# Shaping a minibinder against a cysteine proteinase inhibitor

The target was a eukaryotic cysteine proteinase inhibitor.

Target sequence: MATLGGISQVDGSANSLEIENLARFAVDEHNKKGNTMLQFKKVTNVKQQVVSGTMYYITLEAMDGDKTKVYEAKVWDKPWMNFKELQDFKVIGDAPAGCTSTA

Starting binder sequence: SLKGYSKEMQIKFAAVAELEDEAVEYMKKNYPDASEEEYKKNFHAKMEKIFAEKFPEALERHKKAS

Folding the sequences together gives this model.
Amino acid sequence: MATLGGISQVDGSANSLEIENLARFAVDEHNKKGNTMLQFKKVTNVKQQVVSGTMYYITLEAMDGDKTKVYEAKVWDKPWMNFKELQDFKVIGDAPAGCTSTA
Amino acid sequence: SLKGYSKEMQIKFAAVAELEDEAVEYMKKNYPDASEEEYKKNFHAKMEKIFAEKFPEALERHKKAS
């Protein structure tokens, strides 16, 4: 895969609907592959790398049960052939830090 | 990797790769000094056009070769 440039920040307001669709795809694919039931909440950050297509690095929040966690999804997108592939999906934190009372 | 995809999808990927090579050559000739954003935008626009115009024939060629 040829890389045309480094990873760069994406303005979320300019591409929010399209990016949201990719993020929902990532969560759905993760759930299917991992037998989980995360509920997509929102995108908080996006980076991209121009390749043959575009590699998106999407920071998103999703609910795992009653807790909201932060994930990073790596999605390869080729819009001209309606192709999307989840390359990686990992938890990177909790958001926001919960006020969990002690038992 | 194409190994986890159906044979039908592998053929589609091969046909699309042929068209992507054409778009790369177009970009080299018409946008040799493009920024990342300029390259992404114009490559996508060219691929939309090439795919619409040439994908049926490319797909058929790759089906026959498979």

Every structure here was predicted, and every verdict on binding was computed from those structures rather than measured.

## The binder's two helices

Upon V16Y/K40H/K49E/H62Y, the complex was predicted to form far less readily than with the starting design, the first incumbent. Binder V16 had rested against target M81, while binder K40 had hydrogen-bonded to Q48 and Y56 on the target's strands and touched T54. The other two positions had no steady partners. The mutant could not be placed reliably on the target, so its new contacts were unknown.

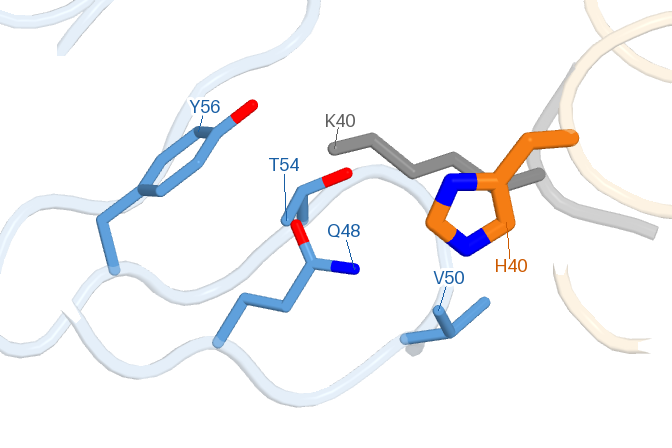
K40H overlaid on the incumbent's pose, with the old side chain gray, the new one orange and target Q48, V50, T54 and Y56 blue. These views use one predicted model apiece and draw its polar contacts as dashes; the discussion ignores those that don't recur across predictions.

The takeaway for F13W/K40M/H44M/M47K: predicted binding deteriorated sharply, leaving no trustworthy pose. Binder F13 had leaned on target M81 and F83, binder H44 on target P79 and W80, and binder M47 on that same tryptophan. Extra bulk and a new charge may have suited this greasy patch poorly, though the polar tip of K40 disappeared too.

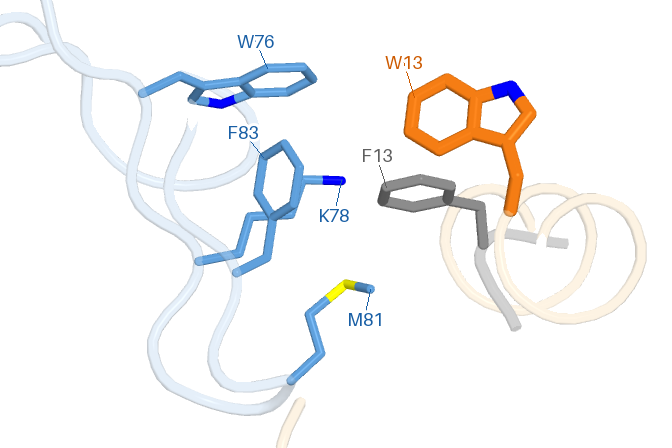
F13W overlaid on the incumbent's pose, near target W76, K78, M81 and F83.

Bottom line on Y5R/F13G/V16I/K40T: much poorer predicted binding. Y5, in a binder loop, had hydrogen-bonded to target E85. Glycine at 13 removed the ring that met target M81 and F83, and glycine also tends to loosen helices. Either change could have hurt, but with four mutations and an uncertain pose, none could be singled out.

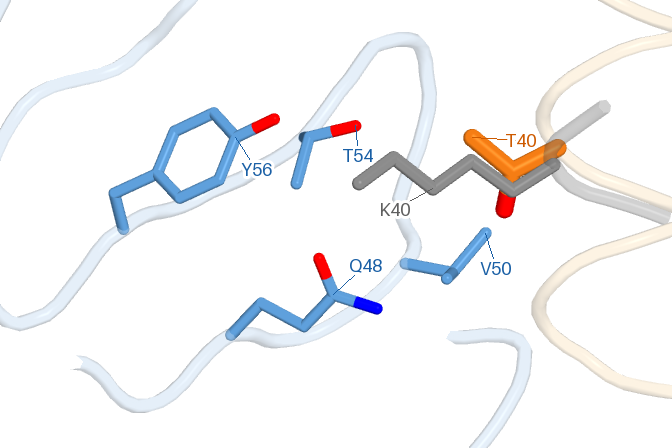
K40T overlaid on the incumbent's pose, near target Q48, V50, T54 and Y56.

With K40V alone, the modelled complex formed less readily, and its geometry became uncertain. Valine's short hydrocarbon side chain cannot make lysine's hydrogen bonds to target Q48 and Y56. Giving up that polar attachment with nothing to replace it probably explained the decline.

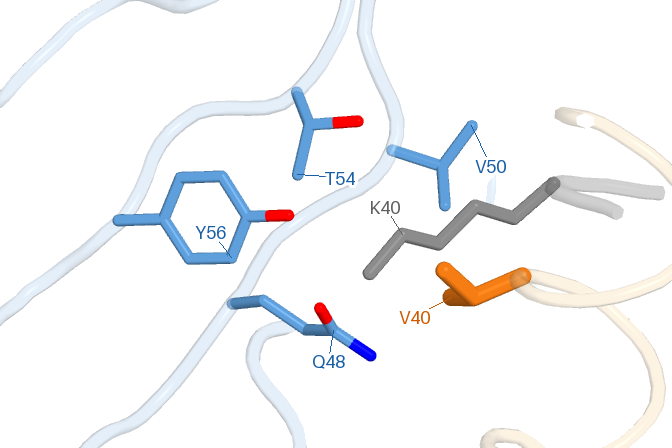
K40V beside target Q48, V50, T54 and Y56.

For Y5I/H44F/M47V/E48R, the takeaway was a steep fall in predicted binding. Isoleucine lacked the hydroxyl that binder Y5 could offer target E85. The other mutations all changed the surface facing target W80, although binder E48 had only grazed it. No dependable pose emerged to show which change mattered.

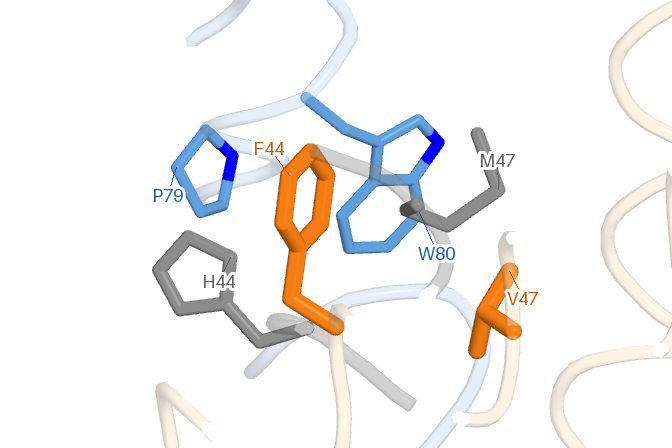
H44F and M47V beside target P79 and W80.

The bottom line on V16A/V24K/K40L/N42K was poorer predicted binding, with the binder's placement unresolved. Alanine offered target M81 less surface than valine had, and leucine could not hydrogen-bond to target Q48 or Y56. Binder V24 and N42 had made no lasting contact, so the effect of their replacements was unclear.

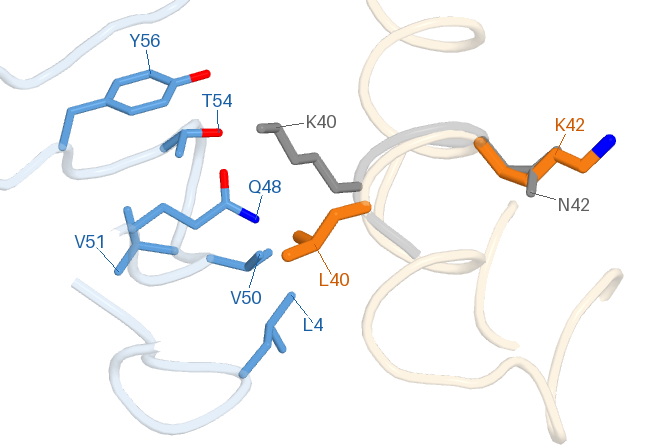
K40L and N42K overlaid on the incumbent's pose, near target L4, Q48, V50, V51, T54 and Y56.

## Helix 1 and target K78

Upon E20P, the complex was expected to form far less readily. Binder E20 had made a salt bridge with target K78 and hydrogen bonds to target S52 and W80. Proline removes the carboxylate and lacks the backbone NH that a helix relies on, so both chemistry and shape may have suffered. The mutant had no reliable pose.

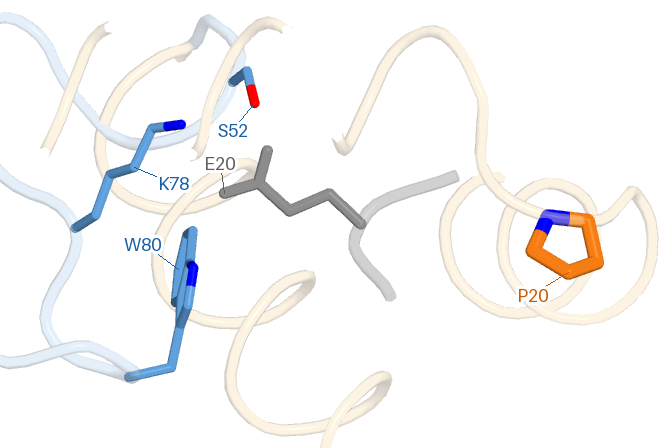
E20P overlaid on the incumbent's pose, near target S52, K78 and W80.

The takeaway for V16D: predicted binding improved, and this mutant became the incumbent. Valine had simply touched target M81. Aspartate kept that contact while adding a salt bridge to target K78 and a hydrogen bond to target W80, which binder E20 stopped hydrogen-bonding to. Binder M9 also gained contact with target F83, and binder F13 with target W76. A position that looked hydrophobic apparently did better with a short acid able to reach the nearby lysine.

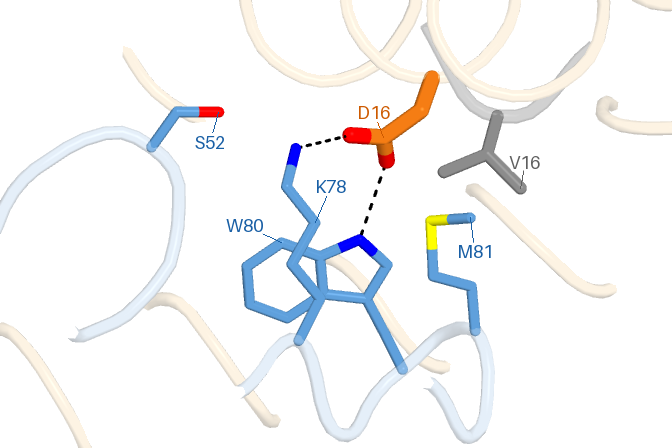
V16D among target S52, K78, W80 and M81.

## Helix 2, from target Q48 to W80

Bottom line on K40V, now in the D16 background: poorer predicted binding. Valine still lay against target Q48 and V50, but lysine's hydrogen bonds to target Q48 and Y56 were gone, as was the bond from binder E37 to Q48. Packing alone seemed too little to make up for them.

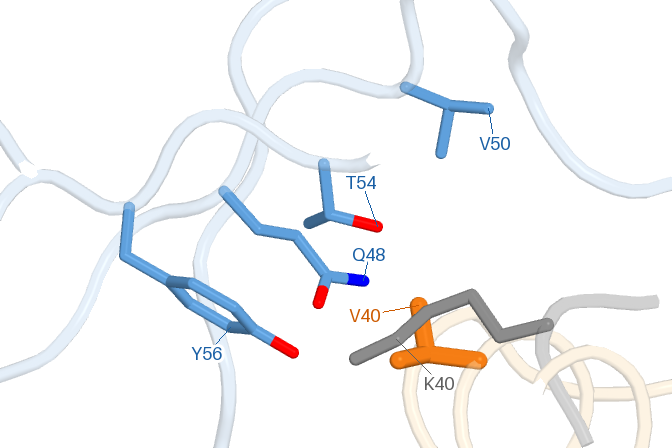
K40V in the D16 background, with target Q48, V50, T54 and Y56.

Upon Y5L/E36H/K40Q/F51L, the computed complex formed much less readily and had no convincing arrangement. In the incumbent, binder E36 had hydrogen-bonded to target S8 and Q48, and binder F51 had met target W80 and M81. With Y5 and K40 also replaced, several parts of the interface changed together, and their costs could not be separated.

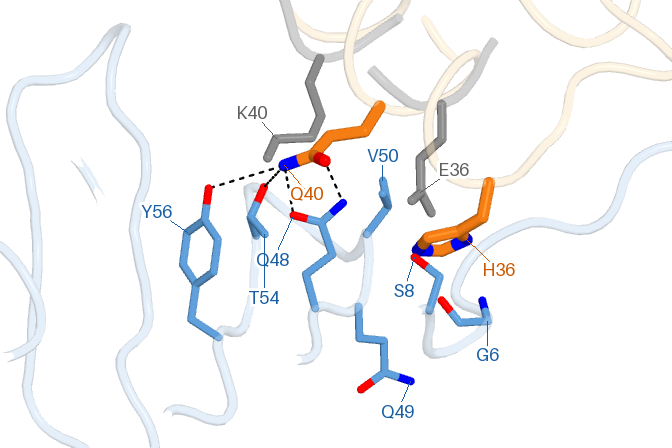
E36H and K40Q with target G6, S8, Q48, Q49, V50, T54 and Y56.

The takeaway for K40M was that predicted binding deteriorated badly. Methionine is nearly as long as lysine but lacks the charged amine that bonded to target Q48 and Y56. Length was apparently no substitute for polar contacts, although without a credible pose it was unclear why methionine fared worse than valine.

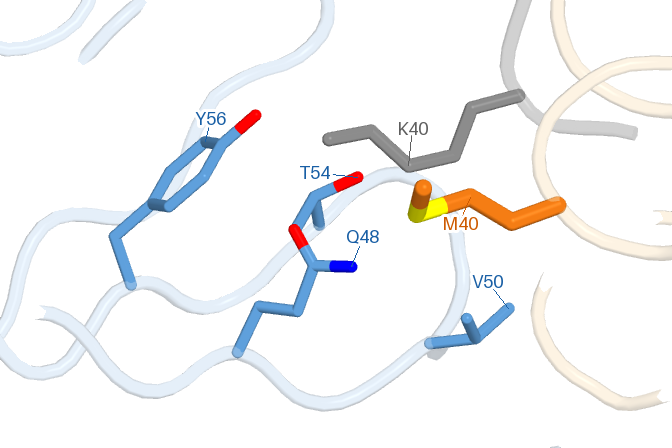
K40M beside target Q48, V50, T54 and Y56.

Bottom line on F43V: weaker predicted binding. The binder's phenylalanine had pressed against target W80, whereas valine found no steady partner, and the binder adopted a different pose. The large ring may have helped set how helix 2 sat against the target's loop.

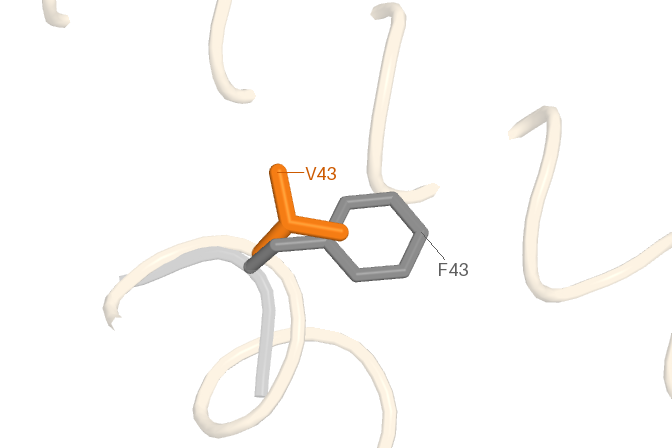
F43V with the incumbent overlaid on the mutant's pose and no target residue near enough to draw.

With M9E/E36L/E37R/F43M, the complex was predicted to form less readily. Binder positions 9, 37 and 43 lost their respective contacts with target F83, Q48 and W80. Leucine at 36 touched target A2 and V50 but gave up glutamate's hydrogen bonds to target S8 and Q48. The new nonpolar contact presumably could not offset the combined losses.

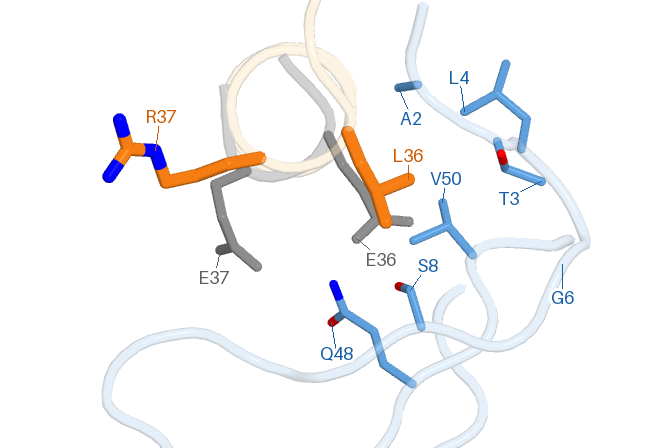
E36L and E37R with target A2, T3, L4, G6, S8, Q48 and V50.

## The target's W80 loop and the strands nearby

The takeaway for H44N: modelled binding improved, and N44 joined D16 in the incumbent. Histidine had been resting on target P79, while asparagine settled against target W80, and binder F13 lost its contact with target M81. The smaller side chain may have fitted the loop better, but no new hydrogen bond appeared and the contacts did not clearly explain the gain.

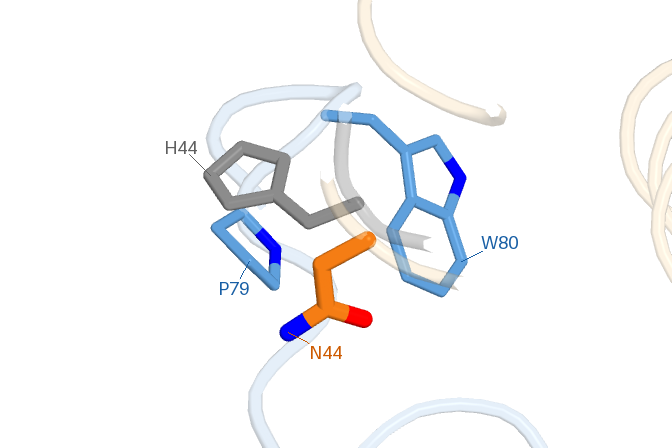
H44N beside target P79 and W80.

The bottom line on K40V in the D16/N44 background was poorer predicted binding. Valine only brushed target Q48, V50 and T54, and lysine's hydrogen bonds vanished. Binder E36 also let go of target V50, and binder E37 of target Q48. Binder F13 and N44 picked up target M81 and P79, respectively, but that apparently did not compensate.

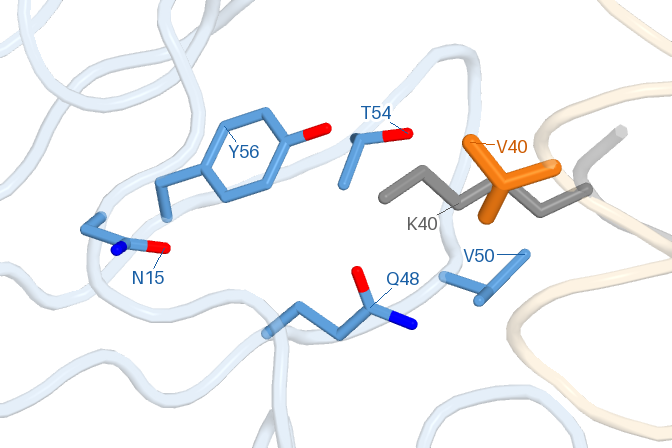
K40V in the D16/N44 background, with target N15, Q48, V50, T54 and Y56.

Upon F13S/E37R/Y39R/M47Y, the modelled complex formed far less readily, with no well-defined pose. Serine removed the ring that had lain against target W76 and F83, and arginine reversed the charge at binder 37, a partner of target Q48. Binder M47 had contacted target W80, while binder Y39 had only skimmed target V50. Losing the F13 ring was one plausible cause among several.

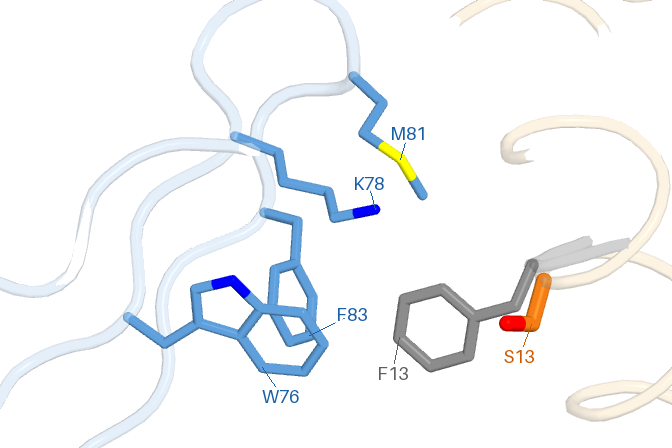
F13S overlaid on the incumbent's pose, near target W76, K78, M81 and F83.

For D16A, the takeaway was that predicted binding deteriorated. Alanine lost the salt bridge to target K78 and the hydrogen bond to target W80, and scarcely reached M81. Binder F13 traded target W76 for M81, and binder E20 no longer rested on W80. Aspartate had now outperformed both valine and alanine, suggesting that its carboxylate was what counted.

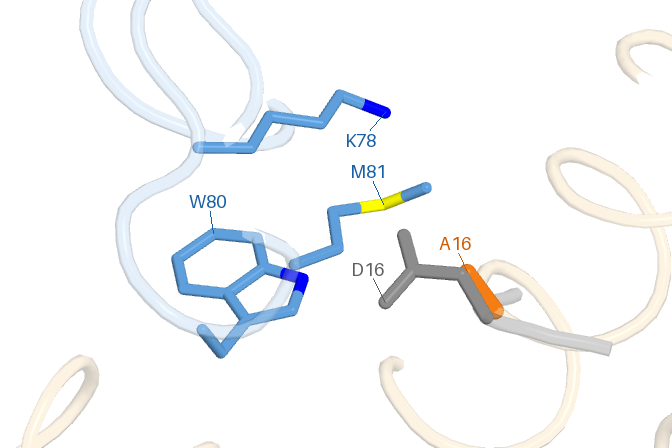
D16A beside target K78, W80 and M81.

## Helix 2 and the loop leading into it

Bottom line on A34I/E36Q/E37Q/K40V: improved predicted binding, and all four mutations passed into the incumbent. Binder Q36 kept glutamate's contacts with target S8 and V50, added a hydrogen bond to the backbone of target G6, and used its own backbone to bond to target Q48. Binder Q37 left Q48 to lie against target V10 and hydrogen-bond to the backbone of target D11.

Binder V40 gave up lysine's hydrogen bonds and sat against target T54, while binder I34 made only glancing contact with target A2. Elsewhere, binder F13, Y39 and N44 gained target M81, V50 and P79, respectively. K40V alone had lowered predicted binding in three backgrounds, so the glutamines may have supplied the polar attachment that made lysine dispensable, though no mutant isolated their contribution.

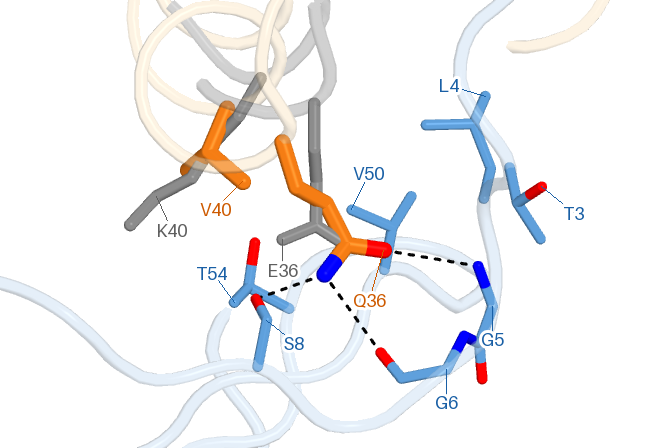
E36Q and K40V with target T3, L4, G5, G6, S8, V50 and T54.

Upon K46R, the complex was predicted to form about as readily, and the incumbent kept its lysine. Neither side chain made steady contact with the target, and both carry a positive charge, so the interface probably had little change to respond to.

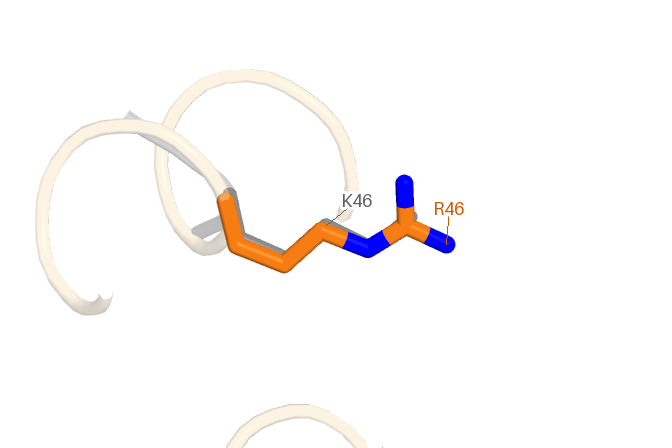
K46R, with no target residue near enough to draw.

## What this target wants from a binder

The best design carried V16D/A34I/E36Q/E37Q/K40V/H44N. Its predicted binding was far better than the starting design's, and its interface was modelled with confidence.

Final binder sequence: SLKGYSKEMQIKFAADAELEDEAVEYMKKNYPDISQQEYVKNFNAKMEKIFAEKFPEALERHKKAS

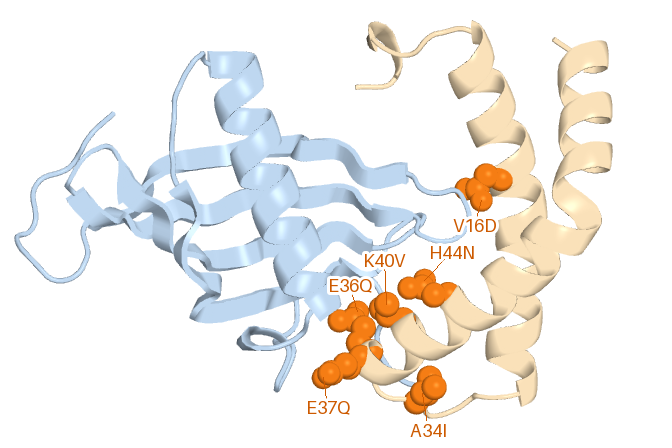
The whole final complex, with the target pale blue, the binder pale orange and side chains that differ from the start as orange spheres.

The predictions favored acidic side chains at binder positions 16 and 20, where both paired with target K78, with D16 also hydrogen-bonding to target W80 and E20 to target S52. Around them, they favored large nonpolar residues: binder F13 against target W76, M81 and F83, and binder F43, M47 and F51 against target W80. Of these four, only F43 was tested alone. Asparagine was preferred to histidine at 44. Binder Y5 on target E85 and binder M9 on target F83 extended the interface, though their individual worth remained unknown.

At the start of helix 2, the predictions favored hydrogen bonds to the target's Q48 strand and N-terminal loop. Binder K40 with E36 and E37 provided one arrangement, and Q36 and Q37 with I34 and V40 provided a better one, best copied as a set.

The changes to avoid, by these predictions, were proline at binder 20, a small nonpolar residue at 16, shrinking F43 to valine, and making position 40 hydrophobic without supplying other polar contacts nearby.